Designing a nanobody against a HicB-like antitoxin protein

A surface that mixes oily and charged groups poses a chemical problem. Covering its nonpolar side chains releases water favorably, but every polar group covered along with them loses water and needs a new partner. The site considered here sets phenylalanine, isoleucine and valine side chains beside glutamates and a lysine, across a helix, a loop and several strands. It belongs to a HicB-like antitoxin domain-containing protein from Pseudoramibacter alactolyticus, and the binder is a nanobody of 122 residues.

Target sequence: MSRQYSYPAVFDIHPTFFTITFPDLPIEPIRFAAEEIAESFDHAATVLGNYISESLIFGTPLPEPTPLTDLPLTSAQKGVMITISEVL

Starting nanobody: QVQLQESGGGLVQAGGSLRLSCAVSGSLFVITRADWYRQAPGKQRELVASLSILGRANYADSVKGRFTITRDNAKNTVYLQMNSLKPEDTAVYYCHADIFSLDGENGVEDYWGQGTQVTVSS

Here is the predicted structure of the unmutated complex.
């Protein structure tokens, strides 16, 4: 049986590039060119999945995800939930 | 600006098949969820199929086993394969998608196509 995990990601948008951060998790910021938005979603899902998989393996507690409506976003930032499925 | 355009509708005899396409155009976007709805004359619009970003599909009971929703990320196109069509499948079919774009006002916004007619004759 697989379980879904969803965490907010913040896209910090600049004219030719953007960065992705996960406010709830200690994941390093990731930079992409603006044209790479589809690749960025795949990469963010992979990074999130790897973090969650390692946390489950080592018993590290996972924090509750912050709702998108609670994020203090600037006008240059957009939030989106990144969802992955992991086998427990 | 993101736009959705359906194609592939038409007239088909009962027992036949059709494949609907929903082409998503625009710049710097990701489809986070895709749906097909339909509306028969005099009836409310109903959800037919949905496809999550994880690739998980859900179907209305009336179409399970006959319809399949898929997507081709390279073409930014969502499909509805409709097999074993029945006269009660006659409706206008609408594409609907939740889309994240870098130049949108909000994070994820939803979009609708204009619809494509499917008519199944007995």
């Amino acid at each position: 049986m697989s379980r879904q995990y969803s965490y907010p990601a913040v896209f910090d948008i600049h004219p030719t590039f953007f960065t992705i951060t996960f406010p709830d998790l200690p994941i390093e910021p990731i930079r992409f060119a603006a044209e790479e938005i589809a690749e960025s979603f795949d990469h963010a899902a992979t990074v999130l999945g790897n973090y969650i998989s390692e946390s489950l393996i080592f018993g590290t507690p996972l924090p509750e995800p912050t709702p998108l409506t609670d994020l203090p976003l600037t006008s240059a930032q957009k939030g989106v939930m990144i969802t992955i499925s992991e086998v427990l | 600006q993101v736009q959705l355009q359906e194609s592939g509708g038409g007239l088909v005899q009962a027992g036949g098949s059709l494949r609907l396409s929903c082409a998503v155009s625009g710049s710097l976007f990701v489809i986070t969820r895709a749906d097909w709805y339909r509306q028969a004359p005099g009836k409310q619009r109903e959800l037919v199929a949905s496809l999550s970003i994880l690739g998980r599909a859900n179907y209305a009971d009336s179409v399970k086993g006959r319809f399949t929703i898929t997507r081709d990320n390279a073409k930014n196109t969502v499909y509805l394969q409709m097999n074993s069509l029945k006269p009660e499948d006659t409706a206008v079919y609408y594409c609907h998608a939740d889309i994240f774009s870098l130049d949108g006002e909000n994070g994820v916004e939803d979009y609708w196509g204009q619809g494509t007619q499917v008519t199944v004759s007995s």

All structures and binding outcomes described here are computed, and none has been measured. Residues are numbered sequentially along each chain, not by an antibody convention.

All three binding loops of the starting nanobody reach the target. In CDR1, Leu28 rests on target Ala34, and Val30 lies against the helix at Ile37, Ala38 and Phe41. In CDR2, Ile53 meets target Phe41, Leu54 meets Thr83 and Ile84, and Arg56 meets Gln4. CDR3 covers a largely nonpolar patch with Phe100, Leu102 and Val108, while its Gly104 backbone hydrogen-bonds to target Lys78. Each mutant is made from the current lead and compared with it, beginning with this design.

With Phe29 to Leu and Leu54 to Asn, the nanobody likely ranks alongside the current lead as a binder. Position 29 in CDR1 only grazes target Ile37 with either side chain. The polar Asn54 gives up leucine's packing against target Thr83 and Ile84, keeping just a light touch on Thr83, which suggests that this packing contributes little. Neither mutation is kept.

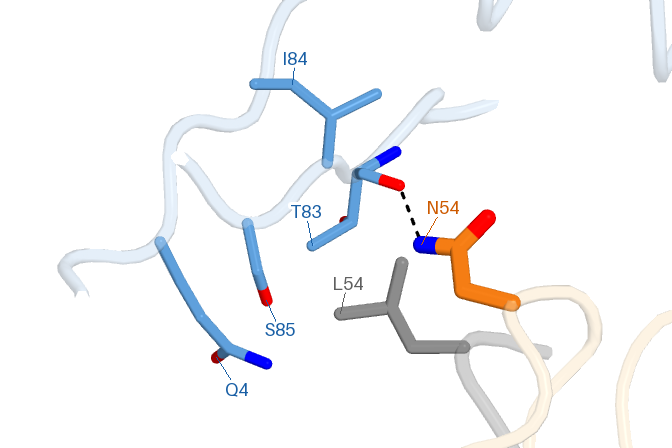
Leu54 to Asn, with the old side chain in gray, the new one in orange, and target Gln4, Thr83, Ile84 and Ser85 in blue. The close-ups each come from a single predicted structure, whose polar contacts are dashed; the discussion ignores those that don't recur across predictions.

The mutant with Leu28 to Asn should bind the target more avidly than the current lead. Where leucine simply leans on target Ala34, asparagine hydrogen-bonds to the backbone of Ala34 and Ile37 and sits against Glu35 and Ile37. A short amide plausibly suits this junction of loop and helix, where backbone groups can lack partners. Elsewhere, binder Leu102 trades target Ala34 for Phe11, and the binder's Glu105 gains a backbone hydrogen bond to target Lys78. This mutant becomes the current lead.

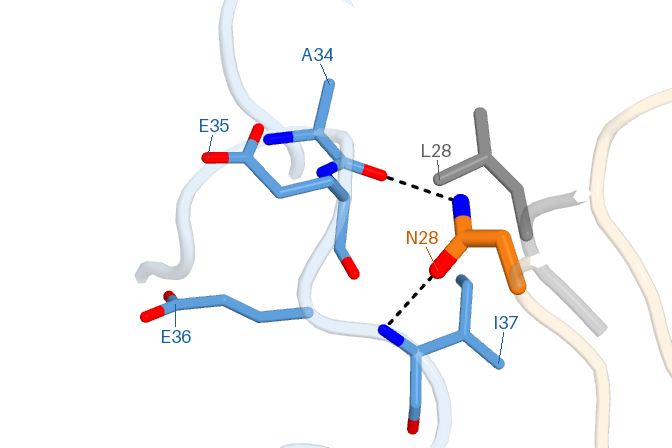
Leu28 to Asn beside target Ala34, Glu35, Glu36 and Ile37.

Changing Asn106 to Glu in CDR3 has no expected effect on affinity. A negative charge near target Lys78 could in principle form a salt bridge, but glutamate, like asparagine, hardly reaches the lysine. A new contact between binder Thr32 and target Phe41 brings no evident benefit, and the lead is unchanged.

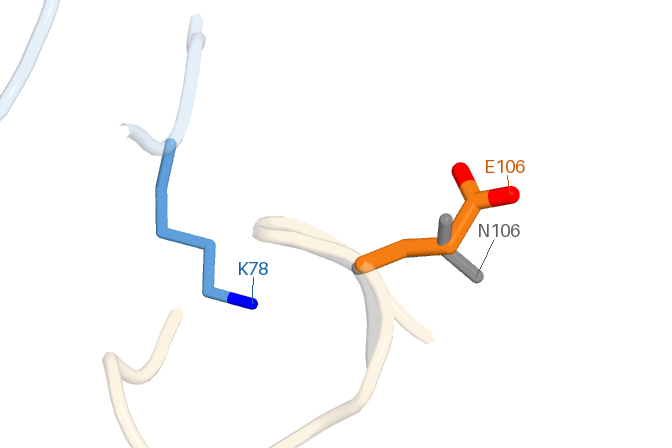
Asn106 to Glu near target Lys78.

Between the current lead and a mutant carrying Asn28 to Leu and Phe29 to Leu, the better predicted binder is the lead, by far. Leu28 cannot make the amide's hydrogen bonds and only brushes target Ala34, Glu35 and Ile37, while position 29 stays peripheral. New hydrogen bonds elsewhere, including one from binder Arg56 to target Ser85, do not compensate. The earlier single mutation makes position 28 the likelier cause, though Leu29 may contribute.

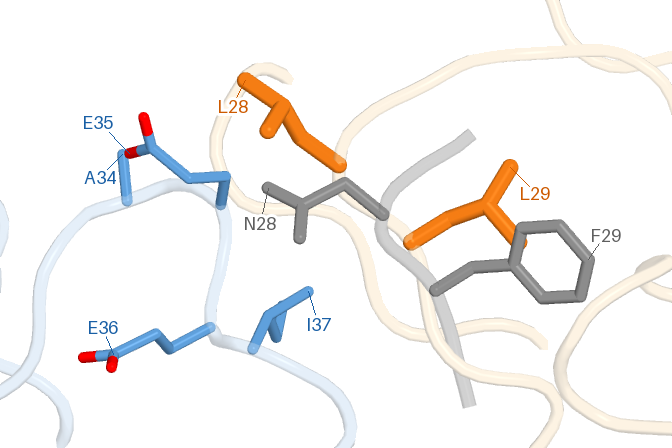
Asn28 to Leu and Phe29 to Leu, with target Ala34 through Ile37.

With Thr32 to Met and Arg56 to Asn, the nanobody likely ranks above the current lead. Thr32 in CDR1 scarcely reaches target Phe41, whereas the longer, flexible methionine settles against both Phe41 and Val80. Asn56 loses the hydrogen bond that arginine makes to target Gln4 in the lead. Better coverage of nonpolar surface is an appealing explanation, but the two mutations cannot be credited separately. Both are carried forward.

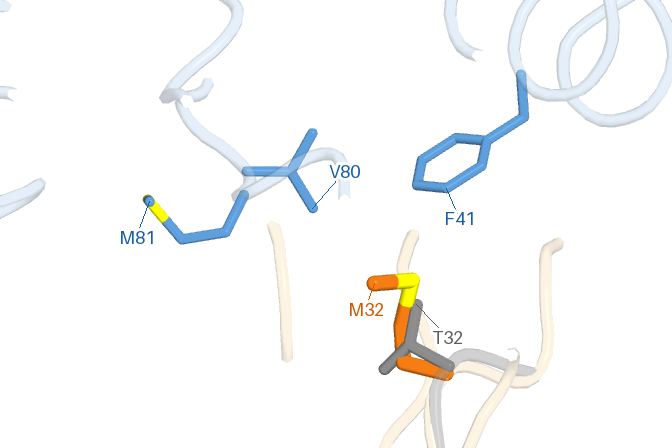
Thr32 to Met beside target Phe41, Val80 and Met81.

The mutant with Val30 to Trp and Leu102 to Met should bind far less avidly than the current lead. In the lead, Val30 fits against the target helix, and Leu102 touches target Phe11, Ile13, Phe18, Ile37 and Lys78. The mutant yields no reliable bound structure, so its contacts are unknown. Tryptophan may be too bulky for valine's place, although methionine could share the blame.

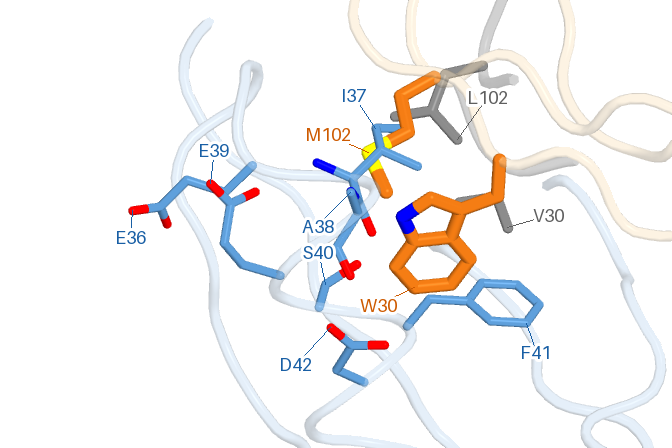
Val30 to Trp and Leu102 to Met, laid onto the earlier design's pose, with target Glu36 through Asp42.

The predicted effect of Val30 to Met with Phe100 to Tyr is strongly detrimental. The nanobody adopts a different pose, in which Met30 meets target Phe11, Phe41 and Lys78, leaving Ile37 and Ala38. Phe100 spans target Phe11, Ile37, Phe41 and Val80, but Tyr100 retains only Phe41. Either the added length at 30 or a hydroxyl in the oily surroundings of 100 could upset the fit.

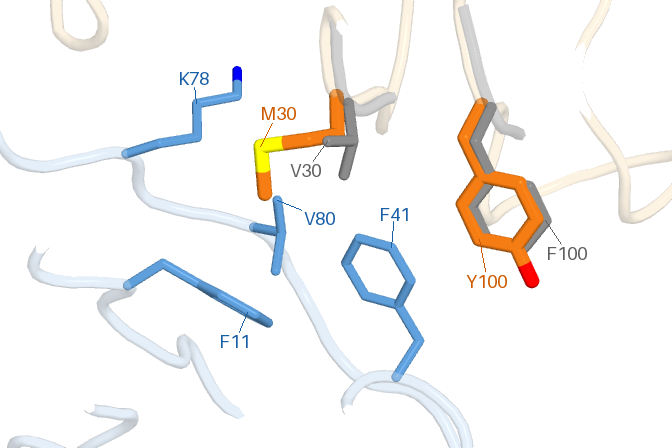
Val30 to Met and Phe100 to Tyr, with the old binder laid onto the new pose beside target Phe11, Phe41, Lys78 and Val80.

Of the current lead and a mutant with Ser101 to Asp and Val108 to Asn, the lead is expected to bind much better. In the lead's CDR3, Ser101 lies at the fringe of target Lys78, and Val108 covers target Val80. The mutant cannot be placed on the target with confidence. Asparagine may spoil the hydrophobic pairing of the valines, or the new charge may disturb the loop.

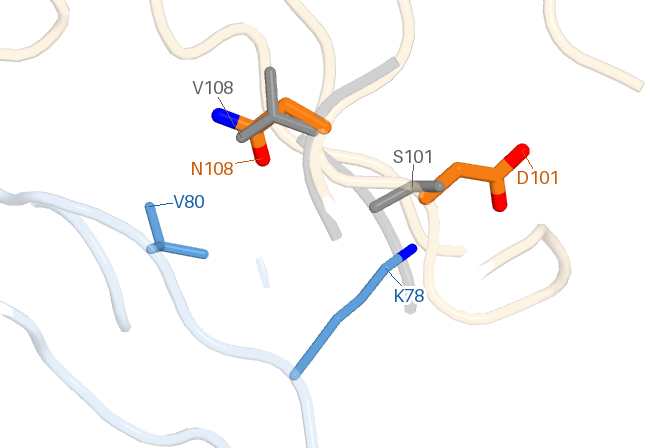
Ser101 to Asp and Val108 to Asn, with target Lys78 and Val80.

With Phe29 to Trp and Leu102 to Phe, the nanobody likely outranks the current lead. Trp29 remains at the margin, skimming target Ile37 and Ala38. Phe102 keeps leucine's nonpolar partners, target Phe11, Ile13, Phe18 and Ile37, while contact with target Lys78 passes to binder Phe100, and binder Ile53 leaves target Phe41. A broad ring may fill this partly aromatic patch better, but a contribution from Trp29 cannot be excluded. Both mutations join the lead.

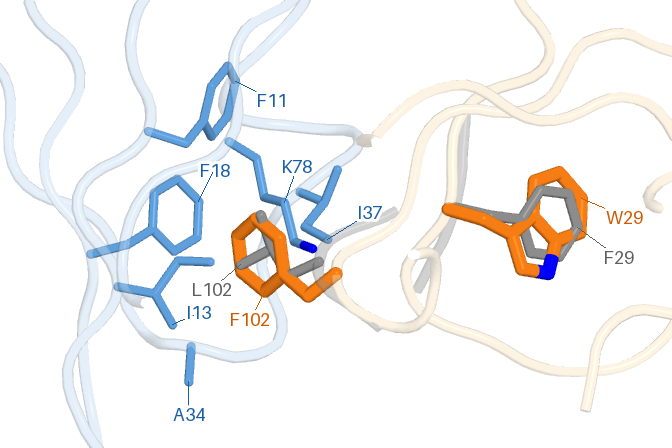
Leu102 to Phe and Phe29 to Trp, with target Phe11, Ile13, Phe18, Ala34, Ile37 and Lys78.

The mutant with Met32 to Tyr should bind less avidly than the current lead. Tyrosine keeps target Val80, adds contact with Met81 and hydrogen-bonds to that residue's backbone, but it loses Phe41. Although binder Ile53 regains contact with that ring, bridging target Phe41 and Val80 from position 32 appears to be worth more than the added hydrogen bond. Met32 stays.

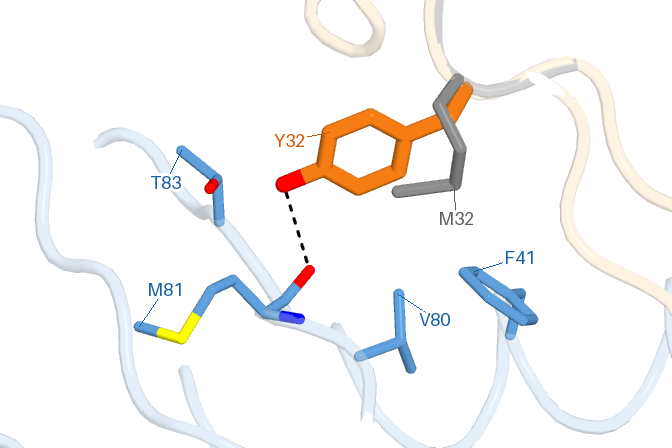
Met32 to Tyr beside target Phe41, Val80, Met81 and Thr83.

For Phe102 to Tyr, the expected effect on affinity is severely detrimental. Phenylalanine sits among target Phe11, Ile13, Phe18 and Ile37, and adding a single hydroxyl leaves no trustworthy model of the complex. A reasonable inference is that the patch offers this group neither room nor a partner to replace the water it would lose.

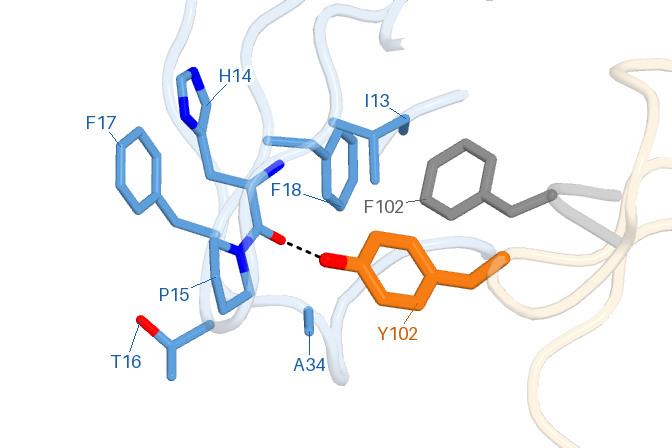
Phe102 to Tyr, with target Ile13 through Phe18 and Ala34.

Between the current lead and a mutant with Asn28 to Tyr and Phe102 to Val, prediction heavily favors the lead. No convincing bound arrangement emerges. Tyrosine replaces the compact amide that bonds to the target backbone at Ala34 and Ile37, and valine is probably too short to span the patch around target Ile13 and Phe18. Either loss might be enough.

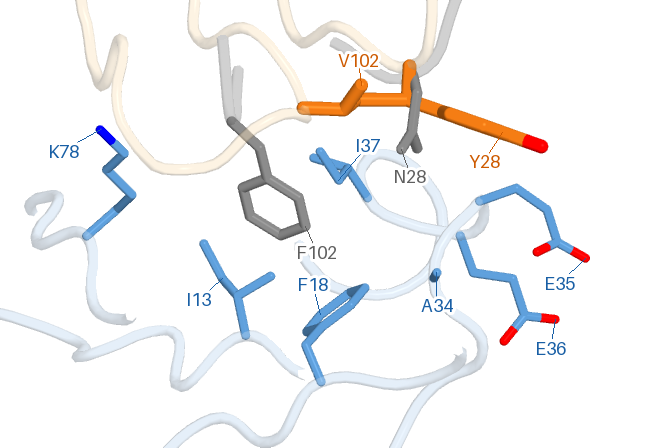
Asn28 to Tyr and Phe102 to Val, laid onto the earlier design's pose, with target Ile13, Phe18, Ala34 through Ile37 and Lys78.

With Leu54 to Met and Phe100 to Pro, the nanobody likely ranks far below the current lead. In the lead, Leu54 touches target Gln4, Thr83 and Ile84, while Phe100 reaches target Phe11, Ile37, Phe41, Lys78 and Val80. The mutant's placement is too uncertain to interpret. Proline removes a central ring and constrains the CDR3 backbone, making it the stronger suspect, though it is not tested alone.

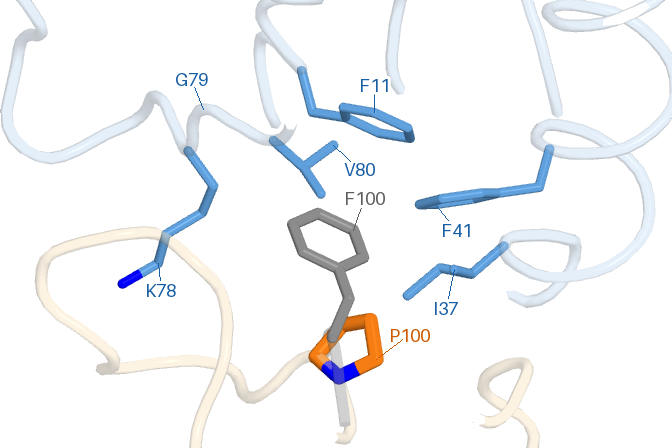
Phe100 to Pro, laid onto the earlier design's pose, with target Phe11, Ile37, Phe41 and Lys78 through Val80.

The mutant with Val30 to Met alone should bind much less avidly than the current lead. The pose shifts again, and position 30 exchanges target Ala38 and Phe41 for Phe11 and Lys78, keeping Ile37. Since methionine is also nonpolar, size and shape seem to be the trouble, which fits the tryptophan result too. This mutation could account for the earlier loss alongside Tyr100, so that tyrosine's own effect remains unknown.

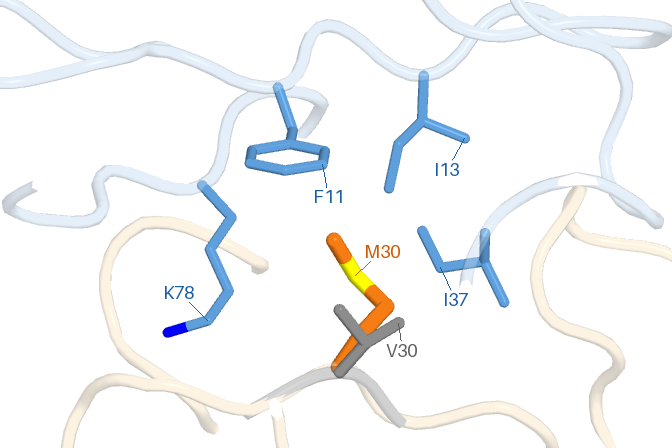
Val30 to Met, with the old binder laid onto the new pose beside target Phe11, Ile13, Ile37 and Lys78.

The computed effect of Asn28 to Leu with Met32 to Thr is a large loss of affinity. Leu28 still lies against target Glu35 and Ile37 but makes no hydrogen bonds to the backbone, and Thr32 lets go of target Val80 and hardly meets Phe41. These reversions agree with the earlier gains, without revealing how the loss divides between them.

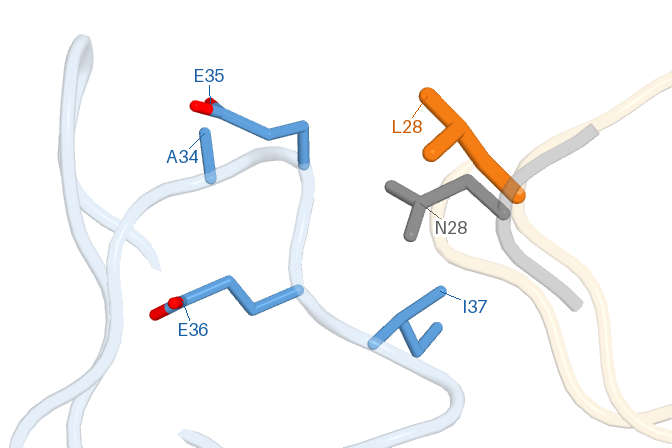
Asn28 to Leu beside target Ala34, Glu35, Glu36 and Ile37.

Of the current lead and the Leu54 to Ile mutant, neither is predicted to be the better binder. Isoleucine holds target Gln4 and Thr83 but loses Ile84, and the backbone hydrogen bond from binder Glu105 to target Lys78 disappears. Neither contact seems decisive, and Leu54 is retained.

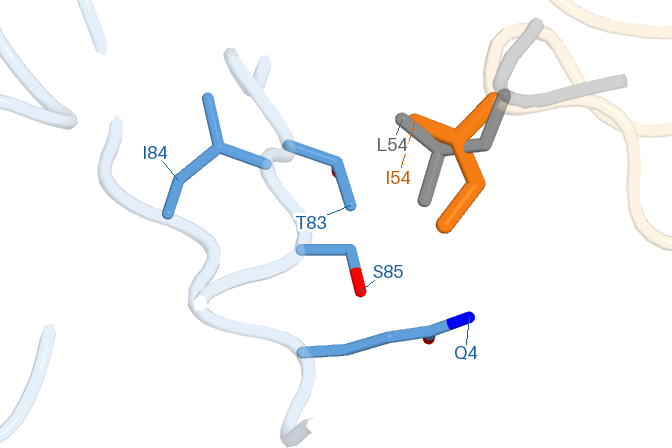
Leu54 to Ile beside target Gln4, Thr83, Ile84 and Ser85.

The best design overall therefore carries Leu28 to Asn, Phe29 to Trp, Thr32 to Met, Arg56 to Asn and Leu102 to Phe. It is predicted to bind far better than the starting nanobody, and its interface is modelled with confidence.

Final nanobody: QVQLQESGGGLVQAGGSLRLSCAVSGSNWVIMRADWYRQAPGKQRELVASLSILGNANYADSVKGRFTITRDNAKNTVYLQMNSLKPEDTAVYYCHADIFSFDGENGVEDYWGQGTQVTVSS

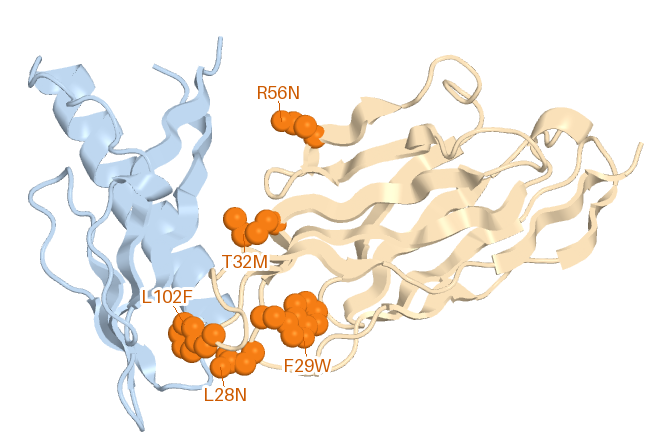
The whole final complex, with the target in pale blue, the binder in pale orange, and side chains that differ from the start as orange spheres.

The predictions favor a binder that covers this target's nonpolar surface closely with CDR1 and CDR3. That means phenylalanine at binder position 102 against target Phe11, Ile13, Phe18 and Ile37, a small valine at 30 against the helix, and a flexible methionine at 32 across target Phe41 and Val80. Binder Phe100 and Val108 complete the cover and seem worth keeping, although each is only ever changed alongside another residue. The favored polar contacts involve backbone: binder Asn28 bonds to the target's main chain at Ala34 and Ile37, and the CDR3 main chain bonds to target Lys78.

Binder positions 29, 54 and 106 appear more forgiving. The changes to avoid, according to these predictions, are a larger side chain at 30, tyrosine at 32 or 102, and loss of the amide at 28. On less direct evidence, they also disfavor proline at 100, valine at 102, and aspartate at 101 combined with asparagine at 108.